The target, the BRCT domain of Helicobacter pylori DNA ligase: KSSSVFNNKTIVLTGTLSKPRQEYAQMLENLGAKISSSVSAKTDFLIAGENPGSKLALAQKHGVSVLNEEELLKRLKELD

The starting design, an antibody Fv: VH: EVTLKESGPALVKPTQTLTLTCTFSGFSLSTPGMEVGWIRQPPGKALEWLANILWNDRKDYNPSLKNRLTISKDTSKNQVVLTMTNMDPVDTATYYCARQAQDAFDVWGQGTMVTVSS VL: DIQMTQSPSSLSASVGDRVTITCLASEDIKGFLAWYQQKPGKAPKLLIYAADDLESGVPSRFSGSGSGTDYTLTISSLQPEDFATYYCQQRGYSSITFGGGTKVEIK

Folding the sequences together gives this model.
């Protein structure tokens, strides 16, 4: 688990997700990630649900990798 | 256009059970990530969250009121129902239902005033 | 249960002033915080979600910031229609908590 693609990564969650954000946050923290409230050049992943707002534009501006919920779930299942 | 409207009695006697119905339109509570919640506000006081019901029928309650609250939904009628038992004059408040998306209540009903008095 | 301490409880300001309202959470809430405006006799209105995302239709003079336990709502140039009570709200795993409110009054 600590060797996942998310280990030591800074992640921001935005948009409407099928689970409360805290549930995803806990899953990602268990994999060694740090959850942040805002996007910067140091952000490794933005997890963007539906209607992601201004954080998506900031992620694109900084070249931050963007995952939708389906892509996040796929990567989480690969770690089982 | 998303709307929500609260309905129920304006006056309840102490010890009675309050039943409130939230009727909404413009969204479906079957859509993943959608929630409807109830929030109350006593006159001149702060907002107090009561309960949420999620699209997948998960129910979350304010821990201090959990023993008095039941929330349910009827997706075919676009309704959410809150039941609160053993009403007391301190429960006099405006009761709101609101849609939650992105962990925030983005659309609110107008609220309904419930007075608990003998 | 997560406690939200909102300060100040009230403030007086003039049109054009920069206003700052703070919320302190009892534990790290990871930016899962919203701000609401409420005028007398009206339902609350969402201003900010996810700590710093502006809700559609909300004027750009409103902004949110913060991380961890400390969050701030800023009104860059107060307008007559901004005199209201403001609430923060956090969403945890299974519970939701509002702050106690900040009443912004005309000086």
């Amino acid at each position: 688990k600590s060797s996942s693609v998310f280990n030591n990564k800074t992640i921001v969650l935005t948009g409407t997700l099928s689970k409360p954000r805290q549930e995803y946050a806990q899953m990602l923290e268990n994999l060694g990630a740090k959850i942040s409230s805002s996007v910067s050049a140091k952000t490794d992943f933005l997890i963007a649900g539906e209607n992601p707002g201004s954080k998506l534009a900031l992620a694109q501006k900084h070249g931050v990798s963007v995952l939708n919920e389906e892509e996040l779930l796929k990567r989480l299942k690969e770690l089982d | 256009e998303v709307t929500l409207k609260e309905s129920g009695p304006a006056l309840v006697k102490p010890t009675q059970t309050l039943t409130l119905t939230c009727t909404f339109s413009g969204f479906s509570l079957s859509t993943p990530g959608m929630e409807v919640g109830w929030i109350r506000q006593p006159p001149g006081k702060a907002l107090e969250w009561l309960a949420n019901i999620l699209w997948n029928d998960r129910k979350d309650y304010n821990p201090s009121l959990k023993n008095r609250l039941t929330i349910s939904k009827d997706t075919s009628k676009n309704q959410v129902v809150l039941t609160m038992t053993n009403m007391d004059p301190v429960d006099t408040a405006t009761y709101y239902c609101a849609r939650q998306a992105q962990d925030a209540f983005d659309v609110w009903g107008q609220g309904t005033m419930v007075t608990v008095s003998s | 249960d997560i406690q939200m301490t909102q300060s100040p409880s009230s403030l007086s300001a003039s049109v054009g002033d920069r206003v700052t309202i703070t919320c302190l959470a009892s534990e790290d809430i990871k930016g899962f915080l919203a701000w609401y405006q409420q005028k007398p006799g009206k339902a609350p209105k969402l201003l900010i979600y996810a700590a710093d995302d502006l809700e559609s239709g909300v004027p750009s003079r409103f902004s949110g910031s913060g991380s961890g336990t400390d969050y701030t709502l800023t009104i860059s140039s107060l307008q007559p229609e901004d005199f209201a009570t403001y609430y923060c709200q956090q969403r945890g795993y299974s519970s939701i908590t509002f702050g106690g409110g900040t009443k912004v009054e005309i000086k």

The site centred on the target helix carrying R21, Q22, E23, A25 and E29, and on the loop from G15 to P20 that leads into it. VH met the loop and the start of the helix, while VL lay along the helix and reached out to I35, S37, S54 and K55. Binder residues are marked VH or VL, target residues have no prefix, and numbering runs sequentially along each chain. All structures and outcomes here were computed, and none comes from a measurement.

The first variant combined VH L54E and VH W55F in CDR-H2 and was predicted to weaken binding severely. VH L54 had rested against P20, and VH W55 had hydrogen-bonded to the backbone of S18. Glutamate is a poor partner for a proline ring and phenylalanine lacks the indole NH, so either edit could explain why no reliable pose emerged.

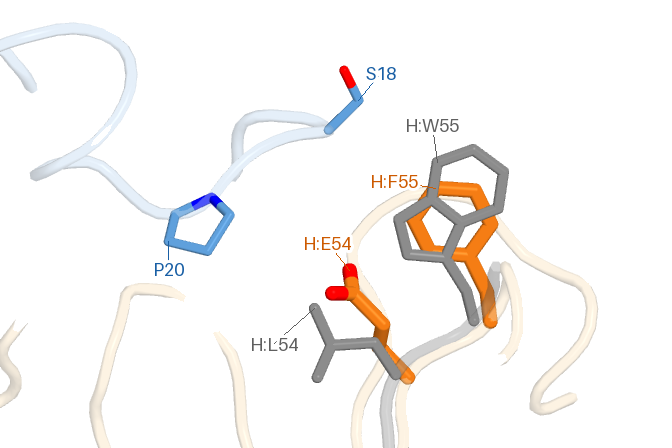
VH L54E and VH W55F near S18 and P20, overlaid on the earlier pose, with old side chains gray, new ones orange and target residues blue. These views use one predicted model apiece and draw its polar contacts as dashes; the text follows the consensus of the predictions, so the two can differ.

With VL G31A in CDR-L1, the modelled interface deteriorated. Alanine packed against S37, which glycine had only grazed, and some packing appeared elsewhere, but the backbone hydrogen bonds from VL A50 to K55 and VL G66 to S37 disappeared. The added methyl may have nudged this edge of VL out of register.

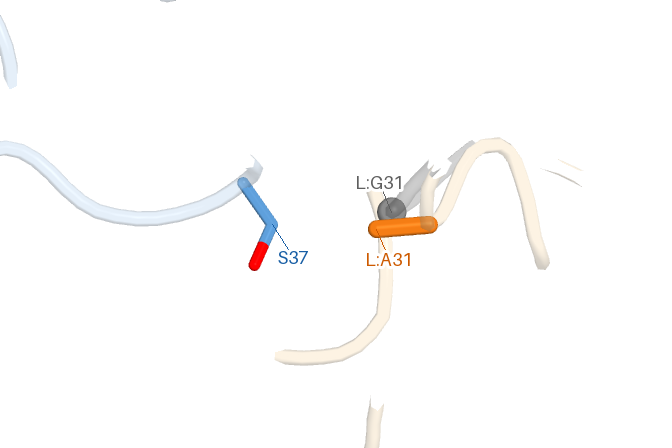
VL G31A beside target S37.

Pairing VH L54F with VH D103I, in CDR-H3, was predicted to destabilize the complex greatly. VH D103 had packed against R21, formed a salt bridge with it and hydrogen-bonded to its backbone. Isoleucine can make neither polar interaction, though the larger ring facing P20 may also have contributed. The Fv could not be placed with confidence.

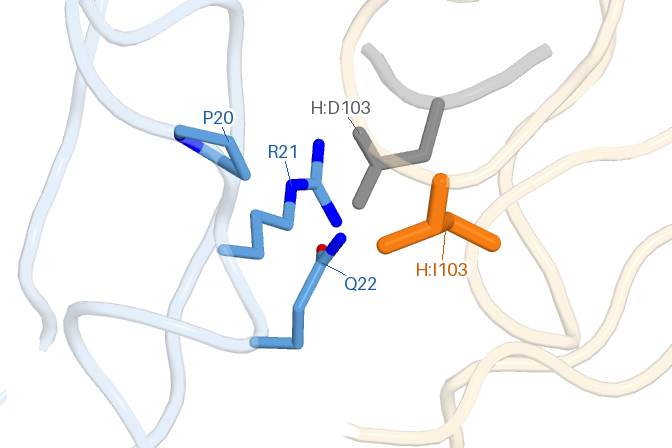
VH D103I with target P20, R21 and Q22.

VL K30Y, in CDR-L1, was predicted to weaken binding sharply. The lysine had lain across A25, E29 and I35 while pairing its charge with E29. A rigid, neutral ring probably could not do both jobs, and the variant's binding mode was uncertain.

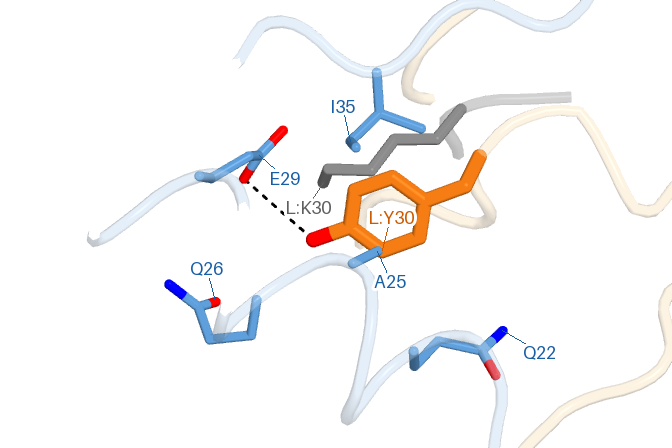
VL K30Y among target Q22, A25, Q26, E29 and I35.

Under VH W55R, the modelled interface deteriorated badly, leaving no dependable pose. Arginine can donate hydrogen bonds, so a donor alone seemed insufficient. The flat indole may have been needed to present one to the S18 backbone at a suitable angle.

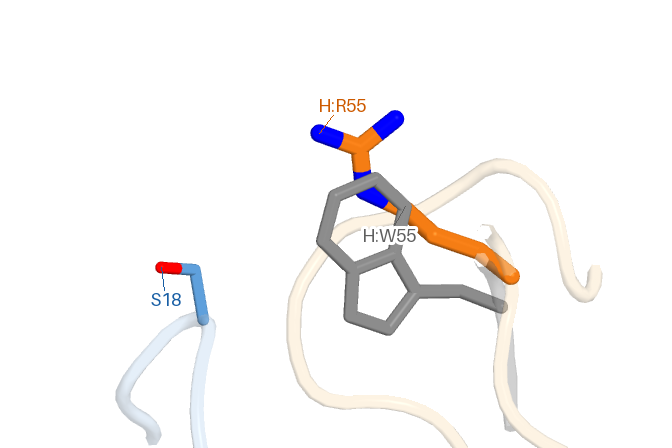
VH W55R next to target S18.

The next variant, VH D103E, was predicted to destabilize the complex severely. It kept the negative charge, yet no convincing arrangement with the target remained. The aspartate's hold on both the side chain and backbone of R21 presumably depended on a short reach, which an extra methylene would upset.

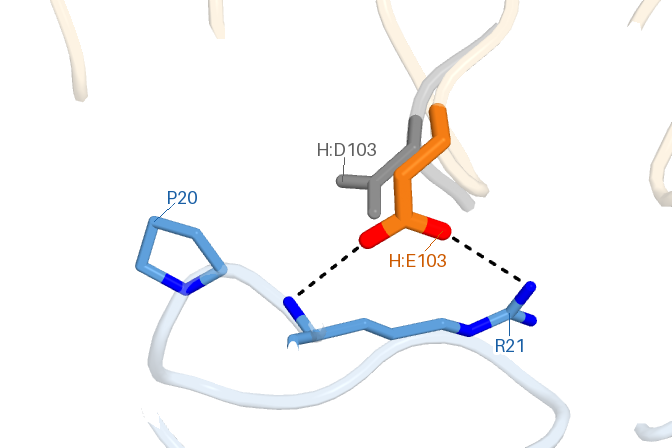
VH D103E with target P20 and R21.

VH Q102G, in CDR-H3, was predicted to strengthen binding. Glutamine had packed against G15 and T16 while its backbone hydrogen-bonded to R21. Glycine gave up that packing, kept the bond to R21 and added a backbone bond to T16, suggesting that removing the side chain let the loop settle more comfortably against the target. This variant replaced the starting design as the running best.

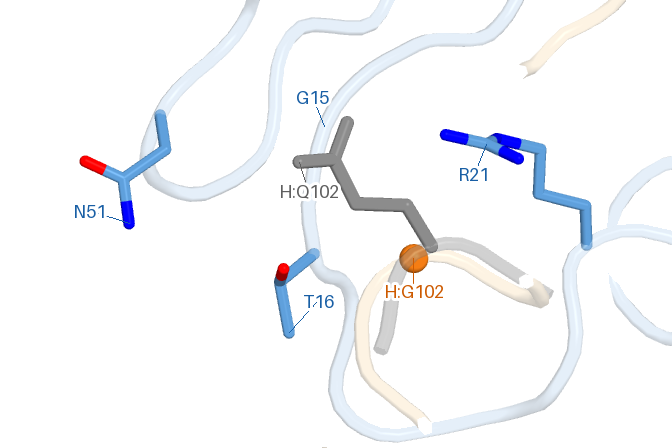
VH Q102G with target G15, T16, R21 and N51.

On that background, VH R58Y in CDR-H2 made the modelled interface deteriorate steeply. The arginine had formed a salt bridge with E23, which neutral tyrosine cannot do. That loss is the likely cause, although the new pose was too uncertain to interpret.

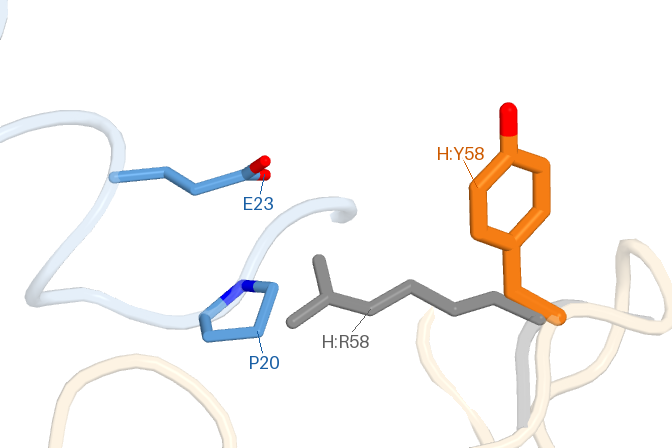
VH R58Y near target P20 and E23, overlaid on the earlier pose.

The framework edit VL Y49N was predicted to stabilize the complex. Tyrosine had merely brushed N51, P52 and G53, whereas asparagine hydrogen-bonded to R21. The salt bridges from VH D103 to R21 and VL D53 to K55 were lost, so the contacts explain the gain only partly; a smaller polar residue may simply have fitted better. The edit joined VH Q102G in the running best.

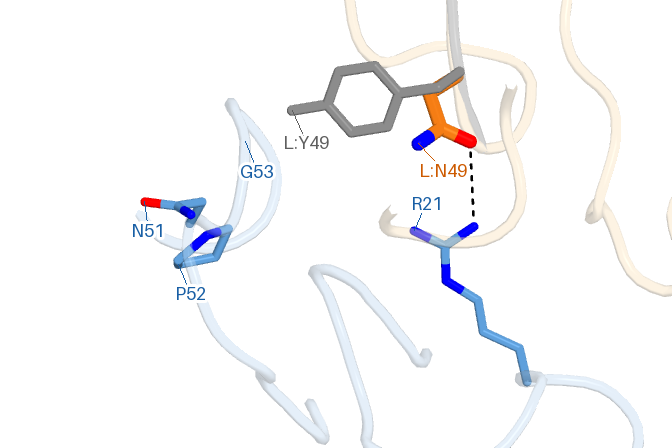
VL Y49N with target R21, N51, P52 and G53.

VL F32R, in CDR-L1, was predicted to weaken binding drastically. In the starting design, the phenylalanine had sat against L13, R21, Q22 and A25. Arginine would replace that aromatic packing with a positive charge close to R21, a plausible reason why the Fv found no well-defined position.

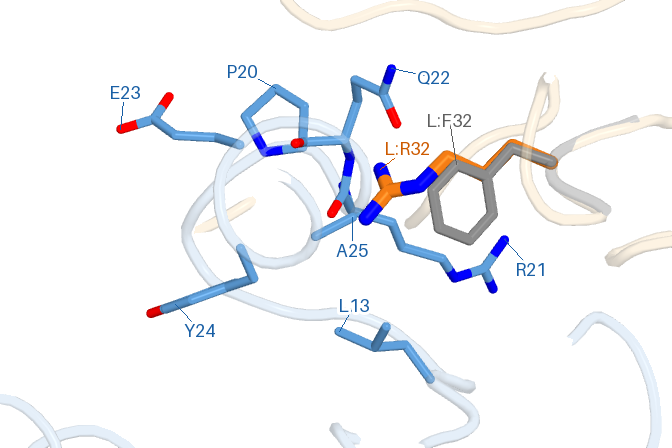
VL F32R overlaid on the earlier pose, with target L13 and P20 through A25.

With VH G102L, the modelled interface deteriorated greatly and the docking became unreliable. The glycine backbone had bonded to T16 and R21, and a branched side chain probably obstructed that close approach.

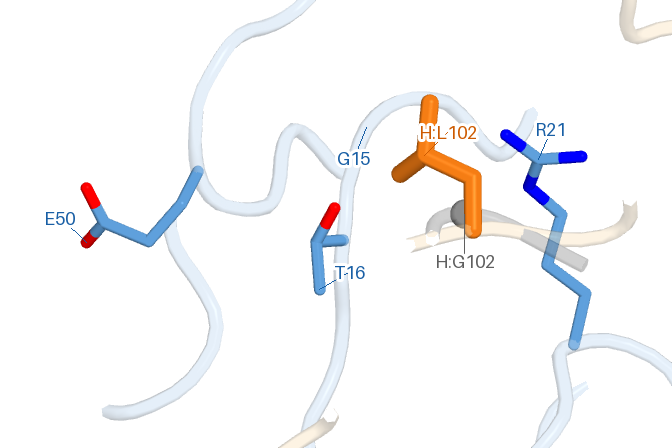
VH G102L overlaid on the earlier pose, near target G15, T16, R21 and E50.

Together, VH A101R in CDR-H3 and VL Y93S in CDR-L3 were predicted to strengthen binding. Arginine packed against T16, which alanine had scarcely reached, while serine surrendered the tyrosine's packing on Q22 and E23 and only skimmed Q22. The salt bridge between VH D103 and R21 returned, and the VH G102 backbone bond to T16 was lost. Neither edit was tried alone, so the credit cannot be divided. Both were carried into the running best.

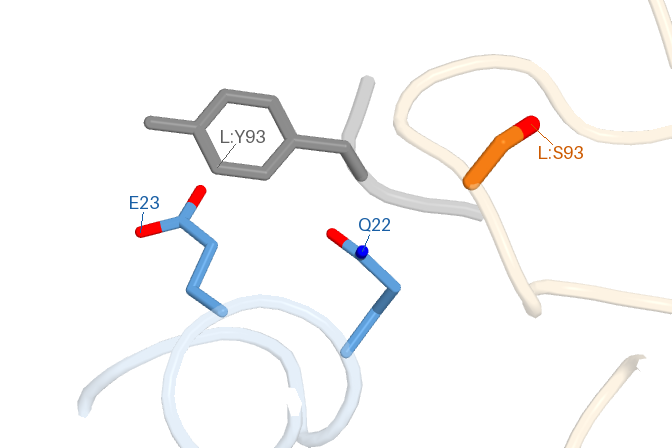
VL Y93S beside target Q22 and E23.

Combining VH G102N with the reversion VL N49Y was predicted to destabilize the complex greatly. The new asparagine packed on G15 and hydrogen-bonded to T16, but VH R101 lost its packing there. VL N49, by then only lightly touching R21, gave way to a tyrosine that again grazed N51, P52 and G53. VL F32 regained contact with L13, and VL D53 its salt bridge with K55. These added contacts do not explain the decline, but both edits restored bulk where trimming it had helped, and either may have spoiled the fit.

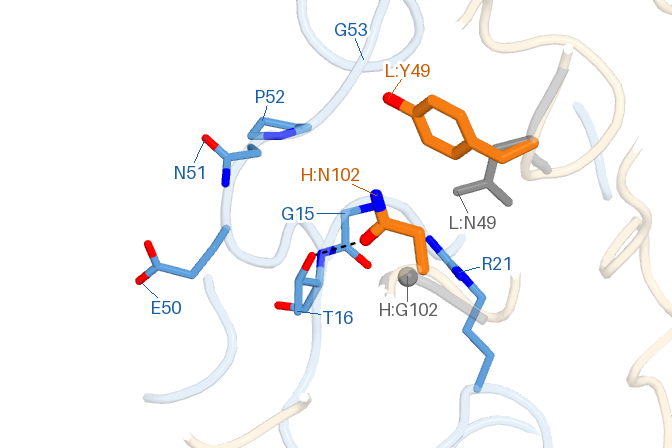
VH G102N and VL N49Y with target G15, T16, R21 and E50 through G53.

VH N56D, in CDR-H2, left the modelled interface essentially unchanged. Neither residue made a persistent contact with the target, which fits the indifference to charge here. The edit was not kept.

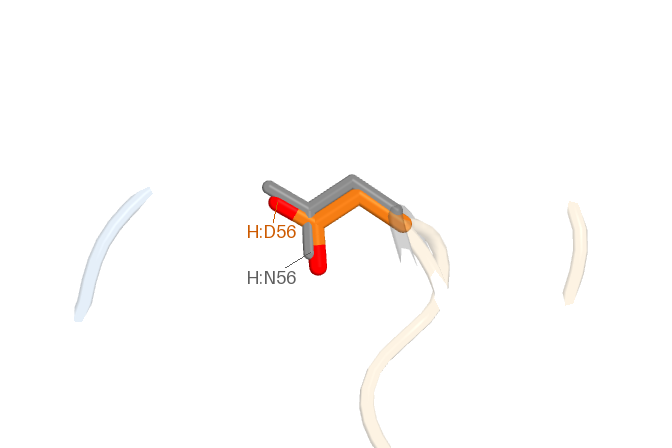
VH N56D, with no target residue near enough to be drawn.

VH G102S was predicted to weaken binding. Serine preserved the backbone bond to R21 and added hydrogen bonds to the G15 and T16 backbones and the T16 side chain, so the contacts alone do not account for the result. Since glutamine and leucine also fared worse than glycine, as did the variant containing asparagine, this position may favor a backbone shape or closeness that glycine achieves most easily.

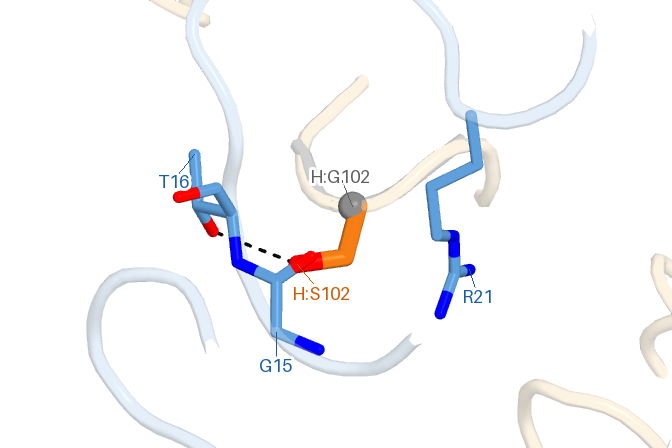
VH G102S with target G15, T16 and R21.

The best design overall carried VH A101R, VH Q102G, VL Y49N and VL Y93S: VH: EVTLKESGPALVKPTQTLTLTCTFSGFSLSTPGMEVGWIRQPPGKALEWLANILWNDRKDYNPSLKNRLTISKDTSKNQVVLTMTNMDPVDTATYYCARQRGDAFDVWGQGTMVTVSS VL: DIQMTQSPSSLSASVGDRVTITCLASEDIKGFLAWYQQKPGKAPKLLINAADDLESGVPSRFSGSGSGTDYTLTISSLQPEDFATYYCQQRGSSSITFGGGTKVEIK

Its interface was modelled with confidence, and the edits together were predicted to strengthen binding greatly over the start.

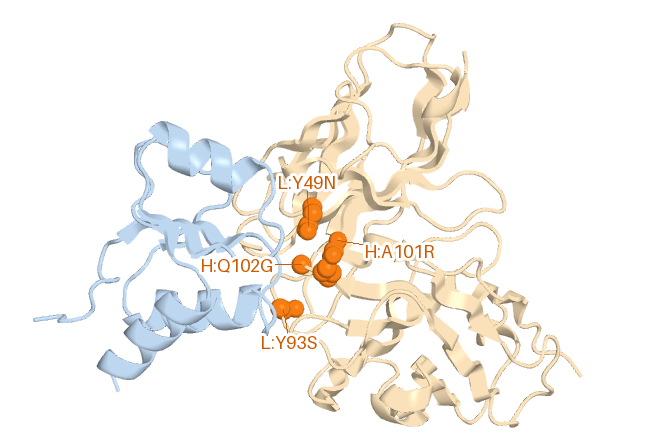
The whole final complex, with the target pale blue, the binder pale orange and side chains that differ from the start as orange spheres.

For this target, the predictions favor a binder organized around R21, with a short acid at VH 103, an aromatic ring at VL 32 and glycine at VH 102. Around that centre, they favor basic residues facing the helix's glutamates, VL K30 for E29 and VH R58 for E23, and tryptophan at VH 55 for the S18 backbone. Glycine is preferred to alanine at VL 31, and asparagine to tyrosine at VL 49, while VH R101 and VL S93 are supported only as a pair. VH L54 and VL R91 against P20, and VL D52 and VL D53 beside K55, also line the interface, though none was tested alone. The changes to avoid are lengthening the acid that holds R21, putting arginine in place of VH W55 or VL F32, removing the charges that face the glutamates, and adding a side chain at VH 102 or VL 31, even one that offers new contacts.